# Mutating a helical minibinder against an excisionase family protein

The target was an excisionase family DNA binding domain-containing protein from the Terrabacteria group.

Target sequence: MITEWPVPAEFPLYAPIDRAAEIAGVSRDKMREWAHDQRDPLPQIPCGRKRLVRIGALPEYLMRRECV

Starting binder: MSEGEERERAKRHARMAIRFMRRIARRHMRRLARAMARGDKAEAENLIEIAEFYFYHMWLQAKIGGGAERILREYREFLEAVAAS

A model of the two together, with the target as the first chain:
Amino acid sequence: MITEWPVPAEFPLYAPIDRAAEIAGVSRDKMREWAHDQRDPLPQIPCGRKRLVRIGALPEYLMRRECV
Amino acid sequence: MSEGEERERAKRHARMAIRFMRRIARRHMRRLARAMARGDKAEAENLIEIAEFYFYHMWLQAKIGGGAERILREYREFLEAVAAS
């Protein structure tokens, strides 16, 4: 029924804003805006002065925002 | 809501998510085609990784919404096309 994925996915769990923007296909400014959104913040964790985006959550977040 | 209604809602959501992700993946794959045409190997490798990310997440959703075998076939075709370039 369900077949195996041919190669194990080795995607990072988290990535900086610049990488998340590349994956999402949006500008860094837009991704940064979403990271600071008070009502529906981009799923992320702080890491020093940086924010790390939870990459696996991006597809659902993008669909919810309907900006891409 | 009953268990059956939740299951059907989850399937509809998964199918919608697949359609959404496929649209984005196609945008990246068009960029990939251009990067390969101009010999930009670094950008091409980057875009291949992004496309694989979307194929994987579409496959995860397809286990819920159906069509997992189709997603796998599309992914294999993508890899073959990239290898031929």
């Amino acid at each position: 029924m369900i077949t195996e994925w041919p190669v194990p996915a080795e995607f990072p769990l988290y990535a900086p804003i610049d990488r998340a923007a590349e994956i999402a296909g949006v500008s860094r400014d837009k991704m940064r805006e979403w990271a600071h959104d008070q009502r529906d913040p981009l799923p992320q964790i702080p890491c020093g002065r940086k924010r790390l985006v939870r990459i696996g959550a991006l597809p659902e977040y993008l669909m919810r925002r309907e900006c891409v | 809501m009953s268990e059956g209604e939740e299951r059907e809602r989850a399937k509809r959501h998964a199918r919608m998510a697949i359609r959404f992700m496929r649209r984005i993946a196609r945008r990246h794959m068009r960029r990939l085609a251009r990067a390969m045409a101009r010999g930009d190997k670094a950008e091409a490798e980057n875009l291949i990784e992004i496309a694989e990310f979307y194929f994987y997440h579409m496959w995860l959703q397809a286990k819920i919404g159906g069509g997992a075998e189709r997603i796998l076939r599309e992914y294999r075709e993508f890899l073959e096309a990239v290898a031929a370039s």

None of these binders was made or assayed; all structures and binding effects are predictions.

Round 1. R23N+Y54G+F55W+H57T was predicted to be very harmful. The variant could not be placed reliably on the target. In the parent, here the starting binder, Y54 hydrogen-bonded to the backbone of target I23 and H57 lay against target G56 and P59. Glycine and threonine probably left this surface poorly covered.

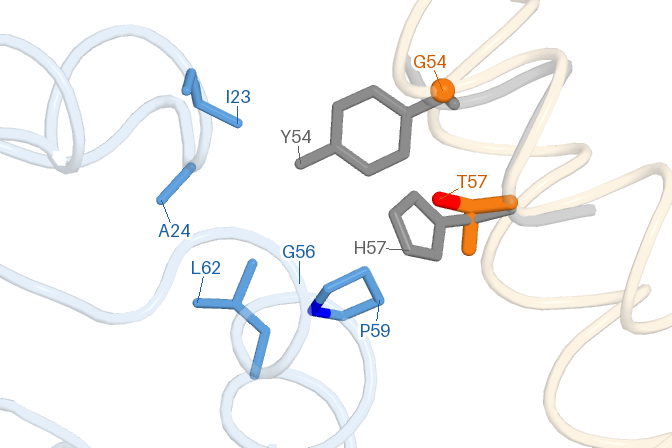
H57T and Y54G overlaid on the parent's pose near target I23, G56 and P59, with old side chains gray, new ones orange and target residues blue. Dashes in these pictures mark polar contacts in a single prediction; some don't hold up in repeat predictions, and the text doesn't count them.

Round 2. I24T+R27K+K63M was predicted to be harmful. The original residues at most grazed the target, but elsewhere binder H57 lost target P59, and binder W59 and L72 lost their interactions with target T3, suggesting an indirect effect.

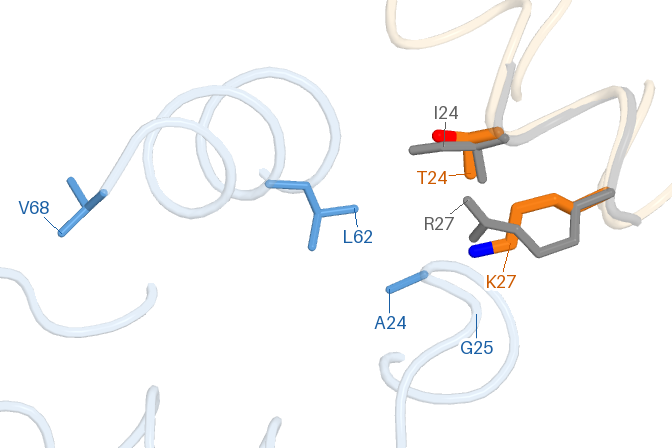
I24T and R27K near target A24, G25 and L62.

Round 3. The prediction for H13N+R23L+F53M was severely harmful, with no dependable binding mode. Binder H13 had hydrogen-bonded to target E60, and binder F53 had nestled among target F11, I23, I55 and P59. Flexible methionine may fill that hydrophobic patch less well than a ring.

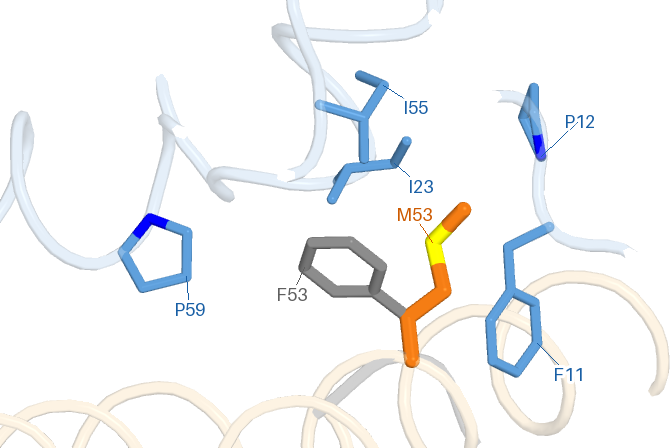
F53M among target F11, I23, I55 and P59.

Round 4. F20L+N46K+F55Y+E69M was predicted to be highly harmful, leaving the complex uncertain. Leucine shrank the side chain that had covered target L62 and M63. Lysine replaced a hydrogen-bond partner of target R19 with a positive charge, which might repel it.

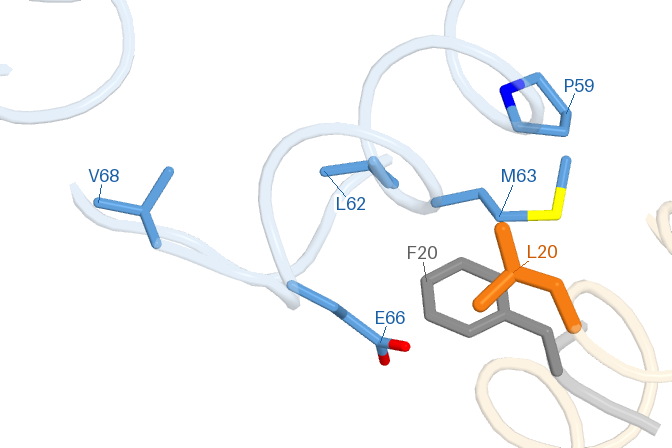
F20L beside target L62, M63 and E66.

Round 5. R27K+E49K+Y54H came out as very harmful in prediction. Binder K49 met target F11 instead of forming a salt bridge with target R19. Binder H54 still touched target I23 but lacked tyrosine's hydrogen bond to its backbone. A new bond from binder K27 to the backbone of target G25 apparently did not compensate.

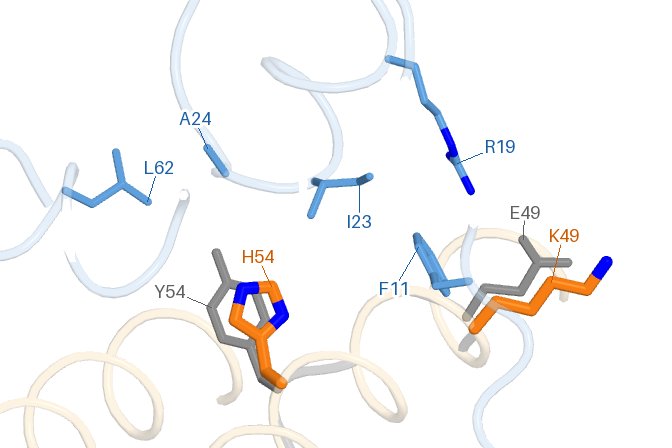
Y54H and E49K near target F11, R19 and I23.

Round 6. F20K+E49N+K63M was predicted to be strongly harmful, and no credible complex emerged. Putting a charged lysine where binder F20 had covered the hydrophobic target residues L62 and M63 was a plausible cause, although the acidic partner of target R19 was also removed.

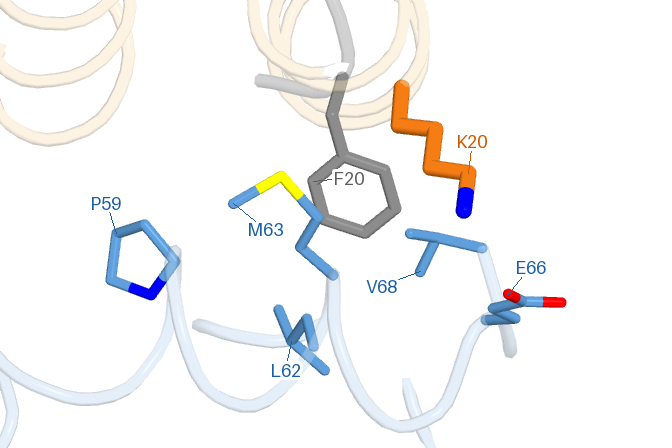
F20K beside target L62 and M63.

Round 7. For F53M+Y54W+W59E+E69I, the predicted effect was very harmful. The binder's placement was unresolved. Two aromatic contacts had been given up, either of which could matter: binder F53 in the hydrophobic patch, and binder W59 against target E4 and W5.

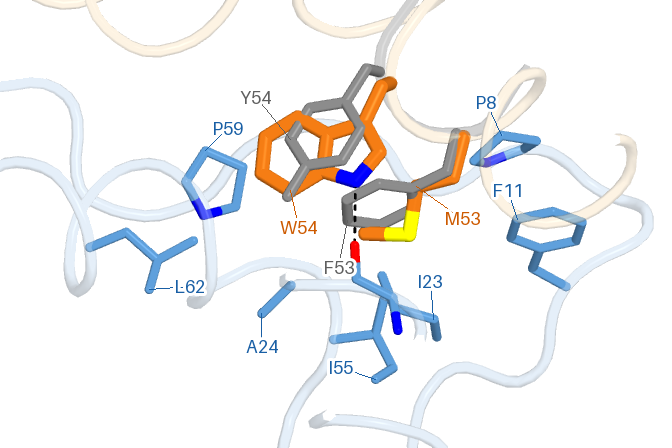
F53M and Y54W near target F11, I23, P59 and L62.

Round 8. A17S+F20Y+E69M was predicted to be severely harmful and gave no trustworthy structure. Binder A17 and F20, on the first helix, had both rested on target M63. Each replacement added a hydroxyl, perhaps unwelcome on that nonpolar surface.

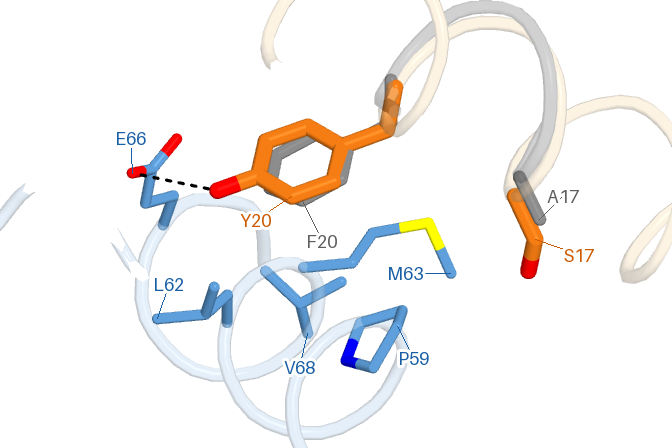
F20Y and A17S beside target L62 and M63.

Round 9. The prediction for F20Y+I50V+F53W+Y75P was highly harmful. All four sites had contacted the target, and without a reliable complex the cause stayed unclear. Proline may have disrupted the third helix, where binder Y75 had met target W5 and P6.

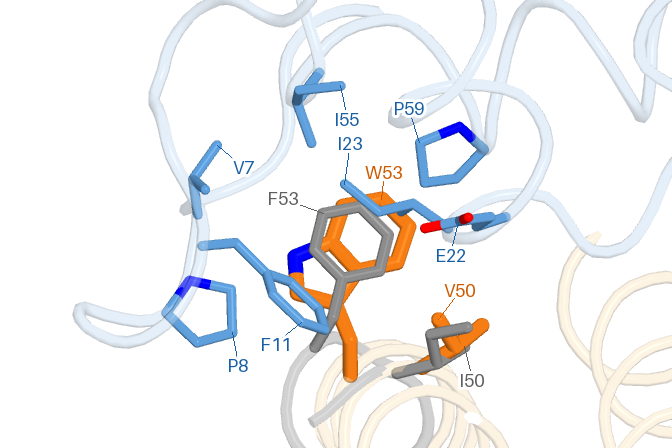
F53W and I50V near target F11, E22, I23 and I55.

Round 10. I24M+R27V+L72E was predicted to be harmful. Binder L72 had leaned on target T3 and W5, whereas glutamate made no lasting contact, possibly because a charge suits the tryptophan surface poorly. Binder E52 and Y56 also lost target F11.

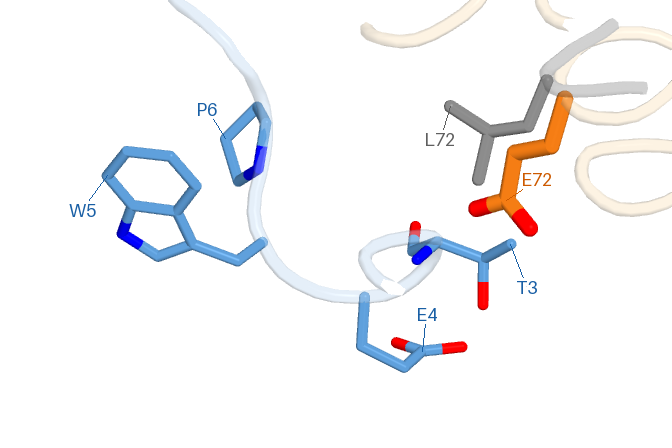
L72E near target T3 and W5.

Round 11. H13F+N46Q+E69S had a very harmful predicted effect. Binder position 13 traded its hydrogen bond to target E60 for contact with target M63, and the longer Q46 only brushed target R19, to which N46 had bonded. These polar losses may have outweighed the new packing, including binder S69 on target M1.

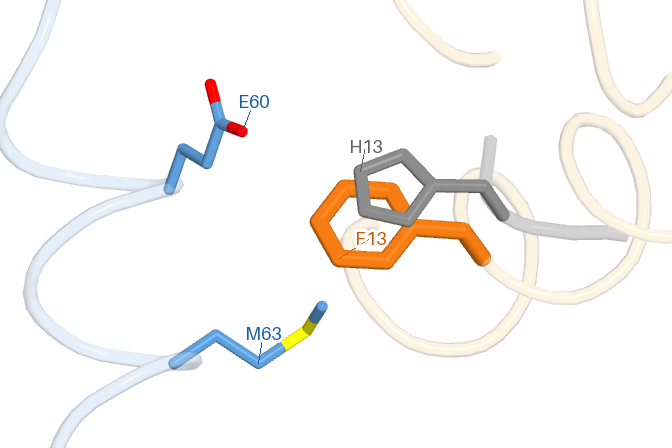
H13F near target E60 and M63.

Round 12. E52I+F53A+F55M was predicted to be strongly harmful, with no well-defined docking. Alanine presumably vacated the patch between target F11, I23, I55 and P59, while methionine removed a ring from beside target W5.

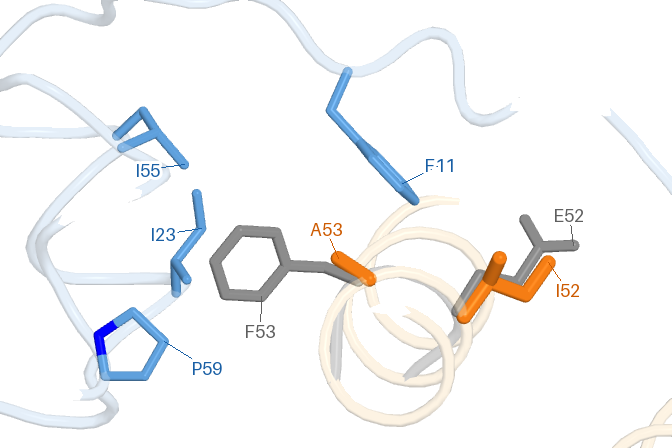
F53A and E52I overlaid on the parent's pose near target F11, I23, I55 and P59.

Round 13. N46S+E52N+Y54W+H57Q was predicted to be helpful, and the variant became the parent. Binder W54 kept tyrosine's hydrogen bond to the backbone of target I23 and also reached target P59 and L62. An indole combines a donor with a broader nonpolar face, which may explain the gain, though no mutation was isolated. Binder S46 still bonded to target R19, Q57 retained target P59, and N52 only grazed target F11.

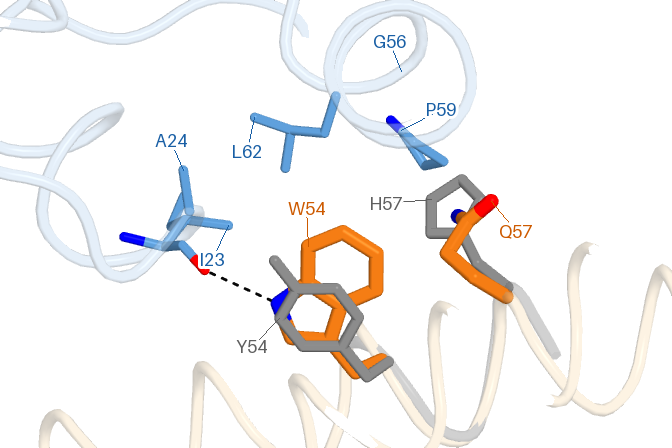
Y54W and H57Q near target I23, P59 and L62.

Round 14. The prediction for F53W+W59Y+Y75E was helpful, and all three mutations were carried forward. Binder W53 met the same hydrophobic residues as F53, perhaps filling the space more fully. Binder Y59 stayed on target E4 and W5, while E75 largely withdrew. Elsewhere, binder N52 gained a hydrogen bond to target W5, and binder I50 and Y56 reached target F11 and V7, respectively. The salt bridge from binder E49 to target R19 disappeared, so it seemed dispensable here.

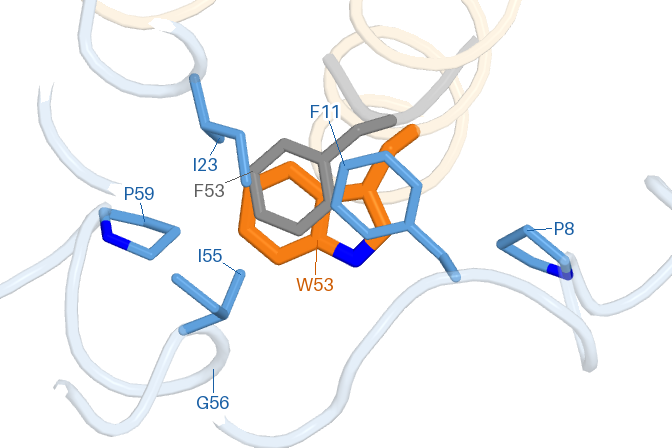
F53W among target F11, I23, I55 and P59.

Round 15. M16T+F20W+E49M was predicted to be very harmful relative to the new parent. Binder W20 kept phenylalanine's contacts and added target V68, but binder H13 and N52 lost their hydrogen bonds to target E60 and W5. The bulkier ring may have shifted the binder.

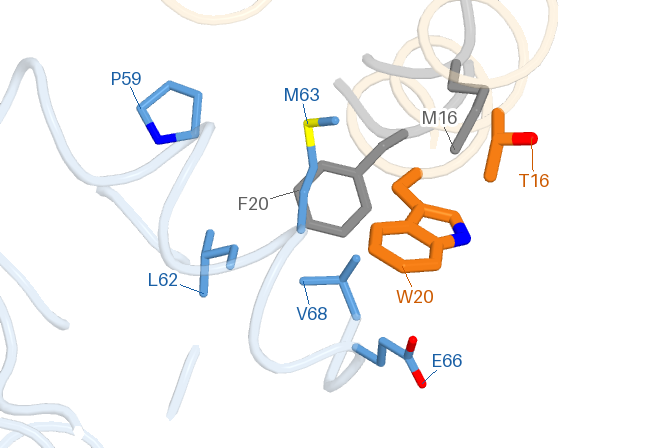
F20W and M16T near target L62, M63, E66 and V68.

Round 16. For F20Y+R27S+R76L+L79V, the predicted effect was severely harmful. Binder Y20 added target C67, but S27 lost arginine's bond to the backbone of target G25. Binder R76 had lain across target I2, W5 and P6, which leucine scarcely reached. The shorter side chains probably loosened the interface.

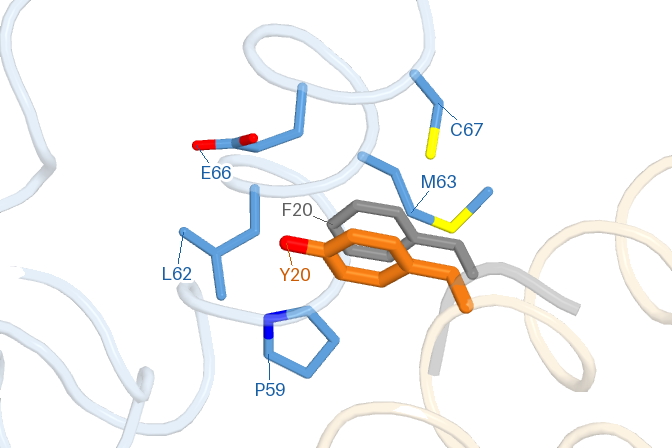
F20Y beside target L62, M63, E66 and C67.

Round 17. H13R+F20L+Q57S+E75D was predicted to be highly harmful. Despite its complementary charge, binder R13 did not keep histidine's bond to target E60. Binder L20 held target L62 and M63 but lost E66. These changes seemed likelier causes than those at binder positions 57 and 75, whose contacts were already faint.

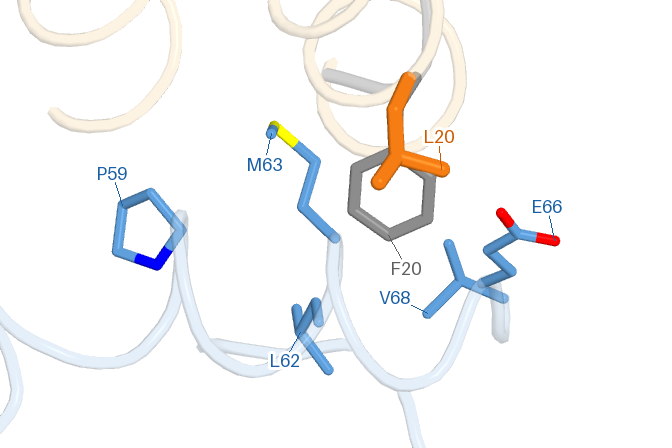
F20L beside target L62, M63 and E66.

Round 18. W53I+W54F+R76Y came out as very harmful in prediction, without a convincing bound arrangement. Isoleucine offered the hydrophobic patch less surface, phenylalanine had no donor for the backbone of target I23, and tyrosine replaced the arginine lying on target W5. Any of these could have contributed.

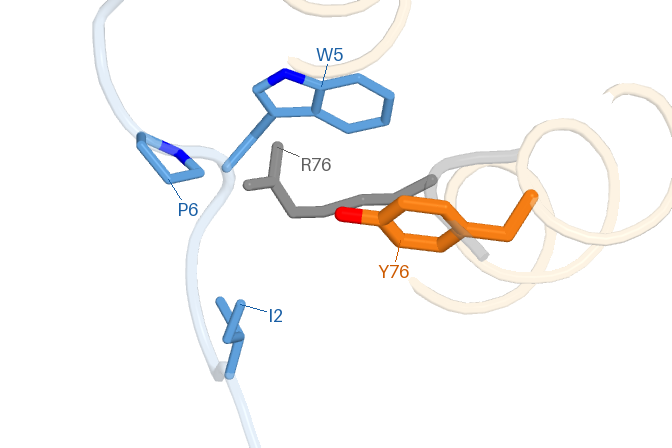
R76Y overlaid on the parent's pose near target I2, W5 and P6.

The best design came from round 14, carried N46S+E52N+F53W+Y54W+H57Q+W59Y+Y75E, and was predicted to be far better than the start, with a confidently modelled interface.

Final binder: MSEGEERERAKRHARMAIRFMRRIARRHMRRLARAMARGDKAEAESLIEIANWWFYQMYLQAKIGGGAERILREEREFLEAVAAS

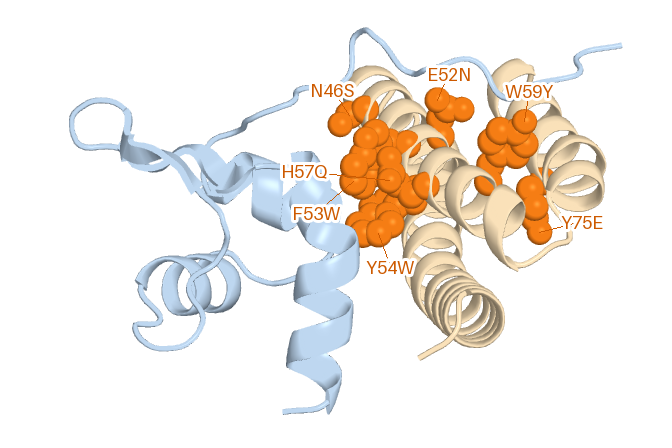
The final complex, with the target pale blue, the binder pale orange and side chains that differ from the start as orange spheres.

The predictions favored large aromatics on the binder's second helix: W53 against target F11, I23, I55 and P59, and W54 covering target P59 and L62 while bonding to the I23 backbone. Both also appeared in harmful combinations, so neither guaranteed a gain. Around target W5, the favored design placed aromatic F55, Y56 and Y59, aliphatic I71 and L72, a long R76 and a hydrogen-bonding N52. Nonpolar binder A17 and F20 covered target M63, while polar binder H13, R27 and S46 bonded to target E60, G25 and R19, respectively.

The predictions disfavored variants with a nonaromatic residue at binder position 53, a residue at 54 that lost the backbone bond, an acid at 72, or any tested replacement of H13 or F20. Because mutations always came in groups, these preferences remain inferences.